Client: How does a nanobody grip a site where acidic side chains surround a greasy patch between helices, beside a strand with backbone groups to satisfy? The target is a bacterial PqqD family chaperone from lasso peptide biosynthesis.

Target sequence: MTPLKTNLLALHAVVVATQGQISSNLAGEAVILDLASGVYYGLNEVGAKIWHLIQQPCTIQTIQQSLLQEYDVEPEICTQDLLQLLQELQAAGLINISHETPA

Starting nanobody: ELQLVESGGGLVQAGGSLTVSCAASGRTLSDYALGWSRQAPGKERELVAGISSSGRTKYADSVKGRFTISRDNAKNTLYLQMNSLKPEDTAMYYCAAGNPYLVFPDSLDFYPYWGQGTQVTVSG

Structure prediction before any mutation:
């Protein structure tokens, strides 16, 4: 599997949340419990939006465009922060990222 | 690009106080969860204090009651006030910022932005 950093420009990669966690939304924020490890992860309002989008397979480009449409953020910073978050979630086992051709 | 630069470290007598600060450039800190970590010689880095973007704070048990984390978003600066310092507090202190989509990361793995550190030495 190609490392996410190496393929930062590959916005066609598909992201989906893994099985085996519970999440909830509270006041626009999300909390994720990984049942296998017992670890909690907190996401703010924008992070919760990202988490909602990836409950079904979703390209990184689709996530990026949704964020830029909904929030007043600088595109380059938004993209950097999105990719860093996805790398961190992948390393924690919370998401899968496919670098193959999307279906 | 977010850059973090720590300052204010130095040599302090046991029982003394010191404030370290962290200046940010390239981005505003207002949306970030921020933290201070430290690494003593031969030990693993540990998160000693965190502050969320909304101002909620957490502390490691080893520093609770002695250290205070605060942020000044207008100055784009994070602070750690350290009181009642002990020789065990001797370490390199690092400012850290979490991904802006995270509320309050409890693991150092979720703090991808780090400064170079400032040395705090507490003599007995």
């Amino acid at each position: 599997m190609t490392p996410l950093k190496t393929n930062l420009l590959a916005l066609h990669a598909v992201v989906v949340a893994t099985q085996g966690q519970i999440s909830s939304n509270l006041a626009g924020e999300a909390v994720i419990l990984d049942l296998a490890s017992g670890v909690y992860y907190g996401l703010n309002e924008v992070g919760a939006k990202i988490w909602h989008l990836i409950q079904q397979p979703c390209t990184i480009q689709t996530i990026q465009q949704s964020l830029l449409q909904e929030y007043d953020v600088e595109p380059e910073i938004c993209t950097q922060d999105l990719l860093q978050l996805l790398q961190e979630l992948q390393a924690a086992g919370l998401i899968n990222i496919s670098h193959e051709t999307p279906a | 690009e977010l850059q973090l630069v720590e300052s204010g470290g130095g040599l302090v007598q046991a029982g003394g106080s010191l404030t370290v600060s962290c200046a940010a450039s390239g981005r505003t800190l207002s949306d970030y969860a921020l933290g201070w970590s430290r690494q003593a010689p031969g030990k693993e880095r540990e998160l000693v204090a965190g502050i969320s973007s909304s101002g909620r704070t957490k502390y490691a048990d080893s520093v609770k009651g002695r250290f205070t984390i605060s942020r000044d978003n207008a100055k784009n600066t994070l602070y750690l006030q350290m009181n009642s310092l002990k020789p065990e507090d001797t370490a390199m202190y690092y400012c850290a910022a979490g991904n802006p989509y995270l509320v309050f990361p409890d693991s150092l793995d979720f703090y991808p932005y780090w400064g170079q550190g400032t040395q705090v030495t507490v003599s007995g």

Consultant: It has to reconcile charge, shape and hydrogen bonding. All structures and outcomes here are computed predictions, not measurements. Numbering runs sequentially along each chain, with no antibody scheme, and residues are the nanobody's unless assigned to the target.

Client: Suppose I claim that threonine in place of Ser107, methionine in place of Phe110 and isoleucine in place of Pro112 improve on the start. Do you agree?

Consultant: I agree: predicted binding is better, and this becomes the baseline. In CDR3, Thr107 grazes target Val39, where serine had no steady partner. Met110 keeps phenylalanine's contact with target Tyr41 but drops target Glu88 and Ala92, while Ile112 keeps target Gln84 and also leaves Glu88. Arg27 loses its hydrogen bond to target Gln80. This candidate alone cannot show which substitution helps.

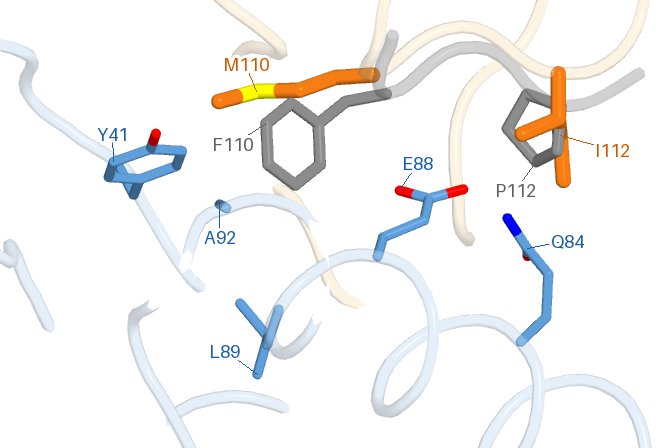
Methionine in place of Phe110 and isoleucine in place of Pro112 near target Tyr41, Gln84 and Glu88, with old side chains gray, new ones orange and target residues blue. The close-ups each come from a single predicted structure, whose polar contacts are dashed; the text counts only contacts that most of the models share.

Client: Would ordering leucine in place of Phe104 give me a better binder?

Consultant: Yes, by prediction, so it joins the baseline. The CDR3 phenylalanine only brushes target Gly42, and leucine has no lasting contact, so the contacts leave the gain unexplained.

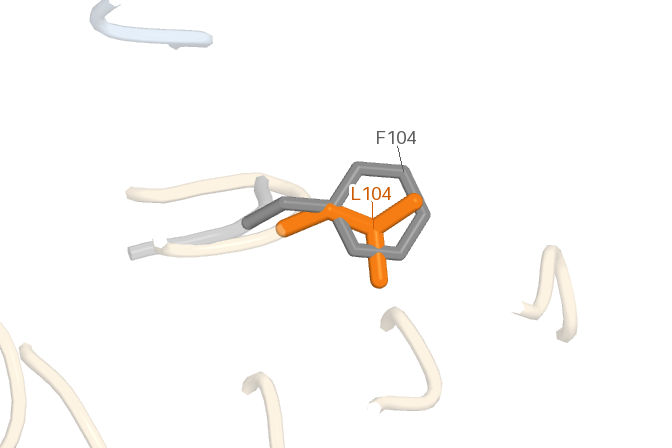
Leucine in place of Phe104, with no target residue close enough to draw.

Client: How do you rate valine in place of Pro105?

Consultant: Most likely harmful to modelled binding, so proline stays. Neither residue holds the target, although Met110 picks up target Glu88. Proline's ring restricts the backbone and may help shape CDR3.

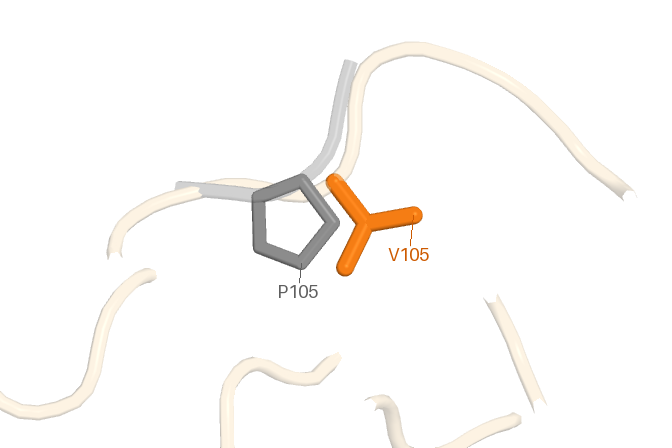
Valine in place of Pro105, with no target residue within drawing range.

Client: Evaluate lysine in place of Arg27, proline in place of Tyr101 and aspartate in place of Ile112.

Consultant: That candidate is predicted to fall far below the baseline, and has no reliable bound arrangement. In the baseline, Arg27 pairs with target Asp81, Ile112 rests on target Gln84, and Tyr101 lies among the helices while bonding backbone to backbone with target Asn44. Proline lacks both the aromatic ring and a backbone NH, and aspartate adds charge near an acidic surface, but the blame cannot be divided.

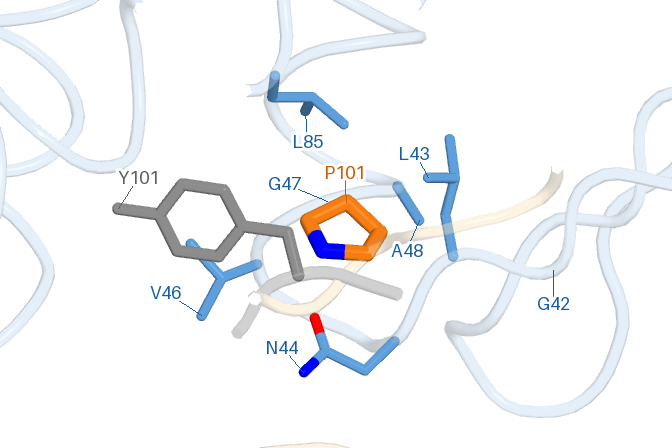
Proline in place of Tyr101, overlaid on the earlier pose near target Asn44, Val46 and Leu85.

Client: Methionine in place of Tyr113 makes a better binder: agree or disagree?

Consultant: Disagree; predicted binding is far worse. This CDR3 tyrosine lightly meets target Gln80 and Gln84, and methionine holds neither. Such faint contacts hardly explain so large a loss, so the ring may also support the loop.

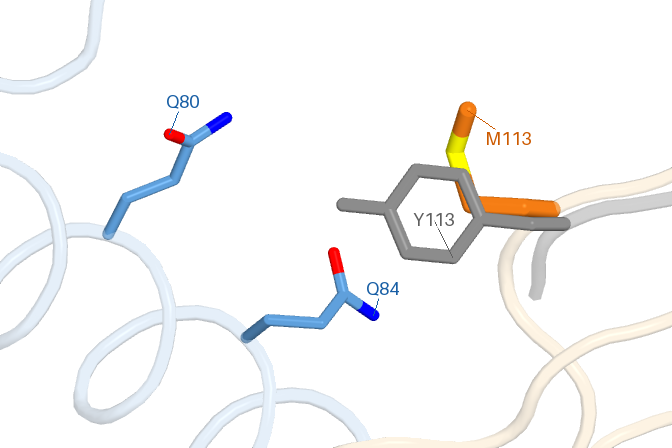
Methionine in place of Tyr113, near target Gln80 and Gln84.

Client: Would I gain by ordering glutamate in place of Asp106, alanine in place of Met110 and proline in place of Ile112?

Consultant: No, expect a worse binder. Position 106 loses a glancing contact with target Tyr40, and Ala110 gives up target Tyr41, only skimming target Glu88. Pro112 still meets target Gln84. Arg27 and Tyr113 gain hydrogen bonds to target Gln80 and Asp81, respectively, which apparently cannot compensate. The lost Tyr41 packing is a plausible cause, though not isolated here.

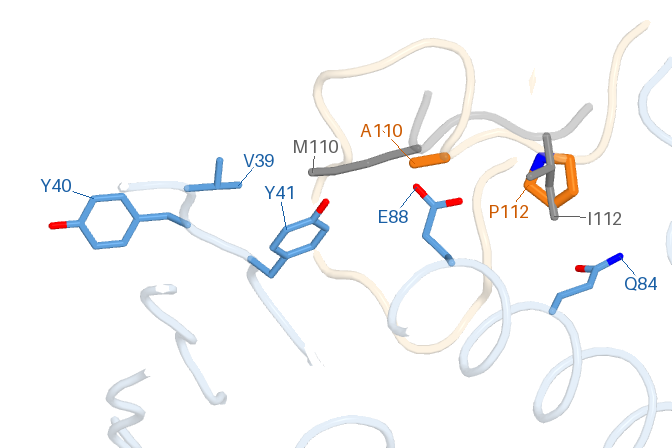
Alanine in place of Met110 and proline in place of Ile112, near target Tyr41, Gln84 and Glu88.

Client: Rate tyrosine in place of Arg56.

Consultant: Very harmful, the prediction says. This CDR2 arginine forms a salt bridge with target Glu29, whereas neutral tyrosine finds no steady partner. Losing the charge pair probably accounts for the drop.

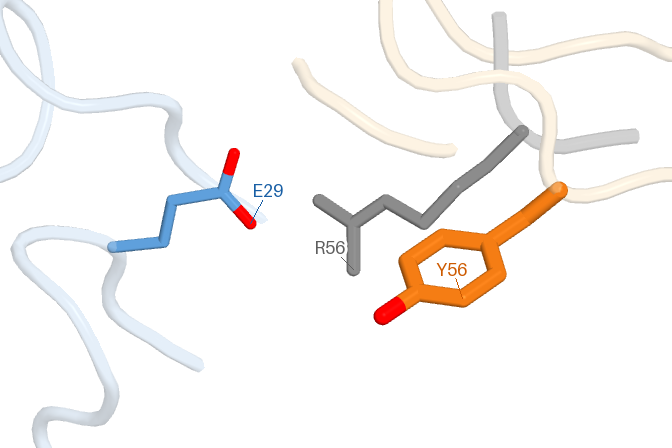
Tyrosine in place of Arg56, near target Glu29.

Client: How does isoleucine in place of Val103 compare with the baseline?

Consultant: It probably matches it in computed binding, so valine stays. Both bond to the backbone of target Gly42 and lie against target Leu43 and Asn44. Isoleucine also reaches target Glu29, and Thr107 settles against target Val39, without evident benefit.

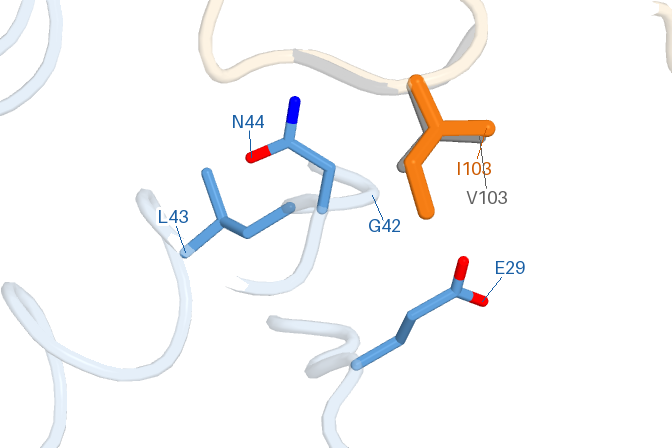
Isoleucine in place of Val103, near target Glu29, Gly42, Leu43 and Asn44.

Client: Say I claim that methionine in place of Asn99 improves binding. Agreed?

Consultant: No; it is predicted to bind far worse. Asn99, in CDR3, hydrogen bonds to the backbone of target Asp81 and leans on target Leu85. Methionine meets target Glu88 instead. Pro100 loses its backbone bond to target Asn44, Leu102 leaves Leu85, and Asp109 sits near the like charge of Glu88. Asparagine seems to position the surrounding loop.

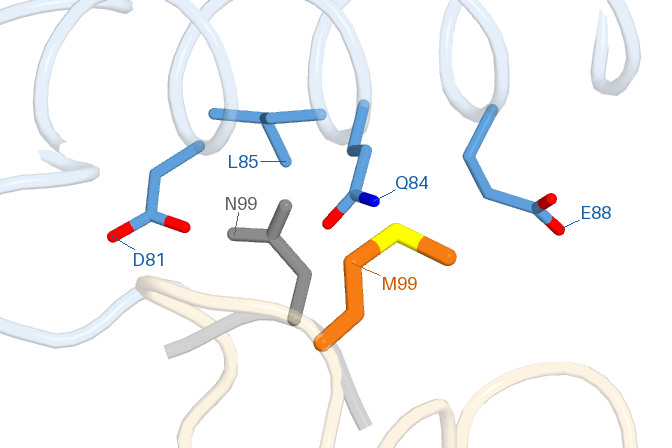
Methionine in place of Asn99, near target Asp81, Leu85 and Glu88.

Client: Would tyrosine in place of Arg56, methionine in place of Asn99 and lysine in place of Asp106 be a better order?

Consultant: No, a far worse binder is predicted, with no dependable placement on the target. The first two substitutions each do badly alone, sacrificing bonds to target Glu29 and Asp81. Asp106 only grazes target Tyr40, and lysine's own effect cannot be separated.

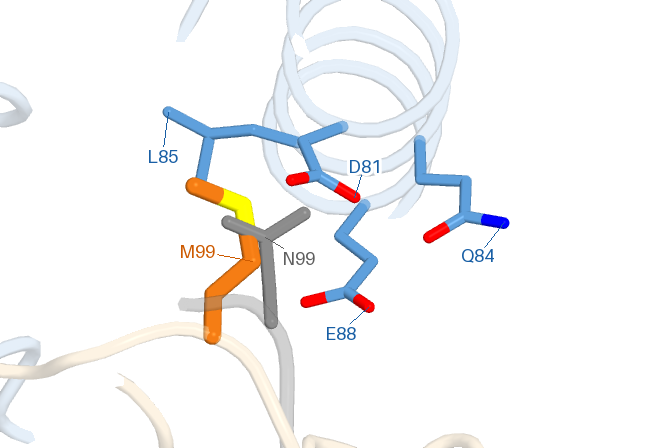
Methionine in place of Asn99, overlaid on the earlier pose near target Asp81, Leu85 and Glu88.

Client: What is your rating for tyrosine in place of Arg27?

Consultant: Most likely very harmful to predicted binding. This CDR1 arginine lies along target Ile77 and forms a salt bridge with target Asp81. Tyrosine keeps neither contact, suggesting that this acidic helix suits a long, positive side chain.

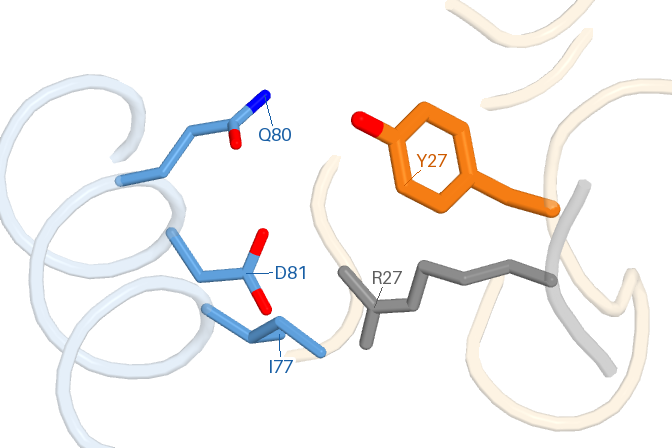
Tyrosine in place of Arg27, near target Ile77, Gln80 and Asp81.

Client: Evaluate phenylalanine in place of Met110.

Consultant: It is expected to underperform the baseline by a wide margin. Both residues meet target Tyr41, but the rigid ring also presses against target Glu88, where it may fit poorly. This lone reversal supports a real contribution from methionine in the first candidate.

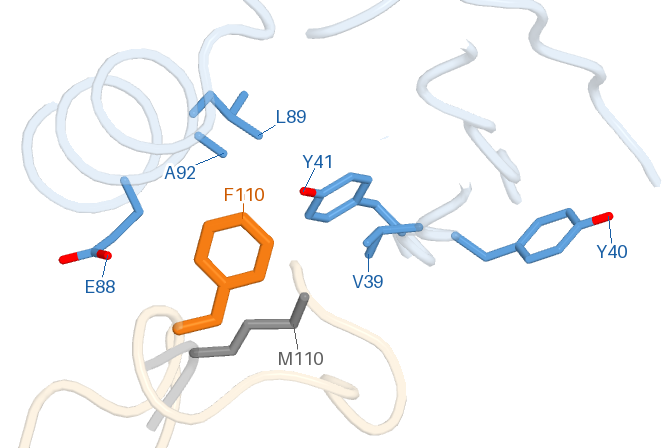
Phenylalanine in place of Met110, near target Tyr41, Glu88 and Ala92.

Client: Asparagine in place of Met110 beats the baseline: agree or disagree?

Consultant: Disagree; modelled binding is far worse. The shorter, polar asparagine loses target Tyr41 and just reaches target Glu88. Taken with phenylalanine and alanine, this suggests the position needs nonpolar reach combined with flexibility.

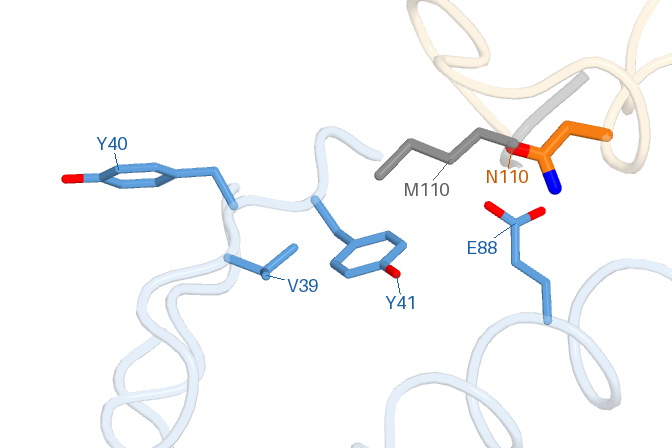
Asparagine in place of Met110, near target Tyr41 and Glu88.

Client: Would ordering histidine in place of Asn99, serine in place of Leu102 and glutamate in place of Asp106 improve my binder?

Consultant: No, the prediction is far worse. His99 keeps the bond to target Asp81's backbone, adds one to target Leu85's, and spreads along that helix. Ser102 trades leucine's packing against Leu85 for faint contacts with target Gly42, Leu43 and Asn44. Glu106 brushes target Val39 as well as Tyr40, and Pro100 comes off Asp81. Lost hydrophobic packing may matter, but no substitution is tested alone.

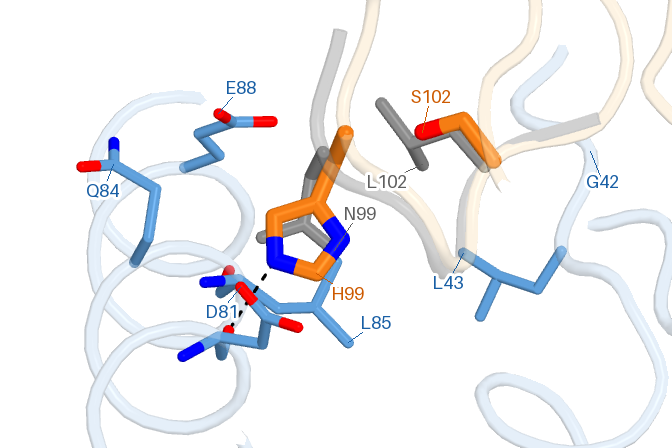
Histidine in place of Asn99 and serine in place of Leu102, near target Leu43, Asp81 and Leu85.

Client: Rate phenylalanine in place of Tyr32.

Consultant: Most likely beneficial to predicted binding, and it enters the baseline. Neither ring at this CDR1 position steadily touches the target, so the contacts do not say why removing the hydroxyl helps.

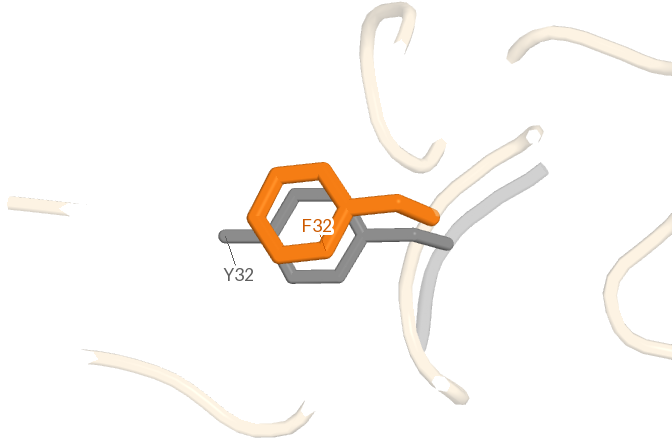
Phenylalanine in place of Tyr32, with no target residue near enough to show.

Client: How does serine in place of Val103 measure up?

Consultant: It probably equals the baseline in modelled binding, and valine is retained. Serine loses packing against target Gly42 but keeps the backbone bond to it, along with contacts to target Leu43 and Asn44. Tyr101 gains target Leu82, while Leu102 loses target Leu85. Since isoleucine also ties, the backbone seems to matter most here.

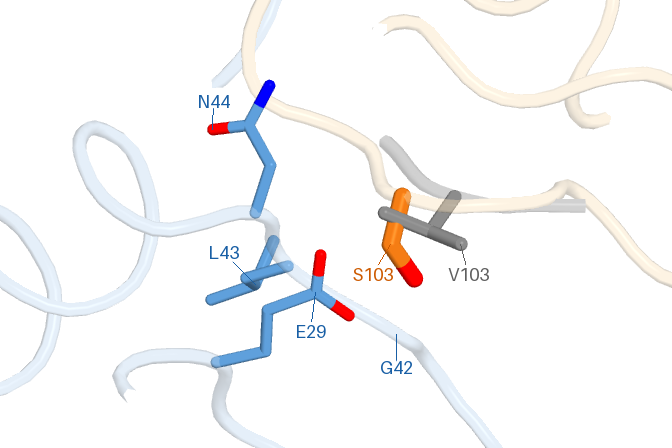
Serine in place of Val103, near target Gly42, Leu43 and Asn44.

Client: Suppose I say leucine in place of Asn99 binds better. Do you agree?

Consultant: I disagree; computed binding is far worse. Leucine is similar in size, but its side chain cannot hydrogen bond to target Asp81 and lies against target Gln84 and Glu88 instead. As with methionine, Pro100 loses target Asn44 and Leu102 loses target Leu85. The histidine candidate keeps the bond yet fares badly, so geometry may count too.

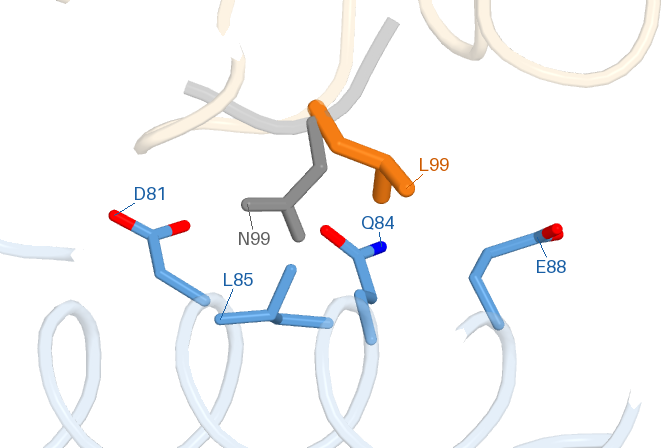
Leucine in place of Asn99, near target Asp81, Gln84 and Glu88.

Client: Evaluate phenylalanine in place of Tyr101.

Consultant: It is predicted to match the baseline, so tyrosine stays. Both keep the backbone bond with target Asn44 and nestle against target Val46, Gly47, Ile50, Asp81 and Leu85. The hydroxyl appears dispensable.

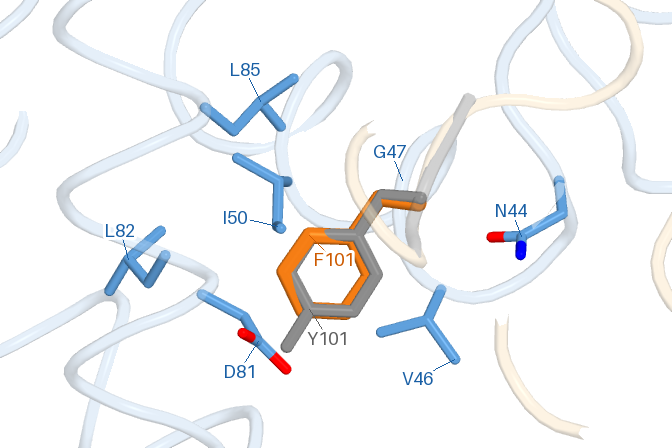
Phenylalanine in place of Tyr101, near target Asn44, Val46, Ile50 and Leu85.

Client: Which candidate ranks highest overall?

Consultant: The one carrying Phe32, Leu104, Thr107, Met110 and Ile112. It is predicted to bind far better than the start, with a confidently modelled interface.

Its sequence: ELQLVESGGGLVQAGGSLTVSCAASGRTLSDFALGWSRQAPGKERELVAGISSSGRTKYADSVKGRFTISRDNAKNTLYLQMNSLKPEDTAMYYCAAGNPYLVLPDTLDMYIYWGQGTQVTVSG

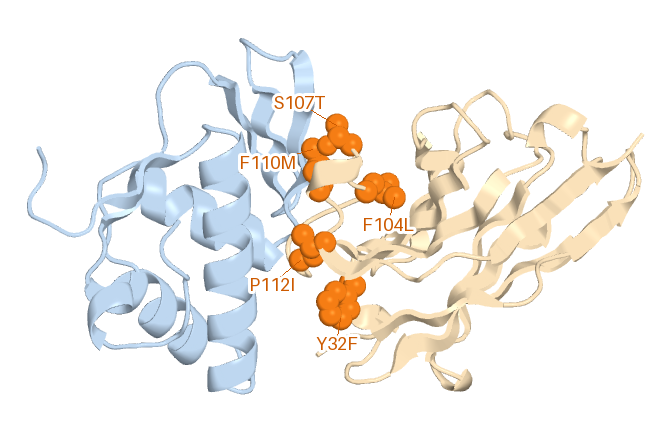
The whole final complex, with the target pale blue, the binder pale orange and side chains that differ from the start as orange spheres.

Client: What does this target want from a binder?

Consultant: The predictions favor arginines at 27 and 56, facing target Asp81 and Glu29, and a CDR3 that combines backbone bonds with nonpolar packing. That means asparagine at 99 against target Asp81's backbone, an aromatic ring at 101 between the helices, and main-chain bonds from 100, 101 and 103 to target Asn44 and Gly42. Flexible methionine suits 110, against target Tyr41, while 103 tolerates valine, isoleucine or serine.

They also favor Phe32, Leu104, Pro105 and Tyr113, despite little or no direct contact. They disfavor trading either arginine for tyrosine, putting a greasy side chain at 99, or making 110 aromatic or short and polar. Extra contacts alone are no reason to expect tighter binding.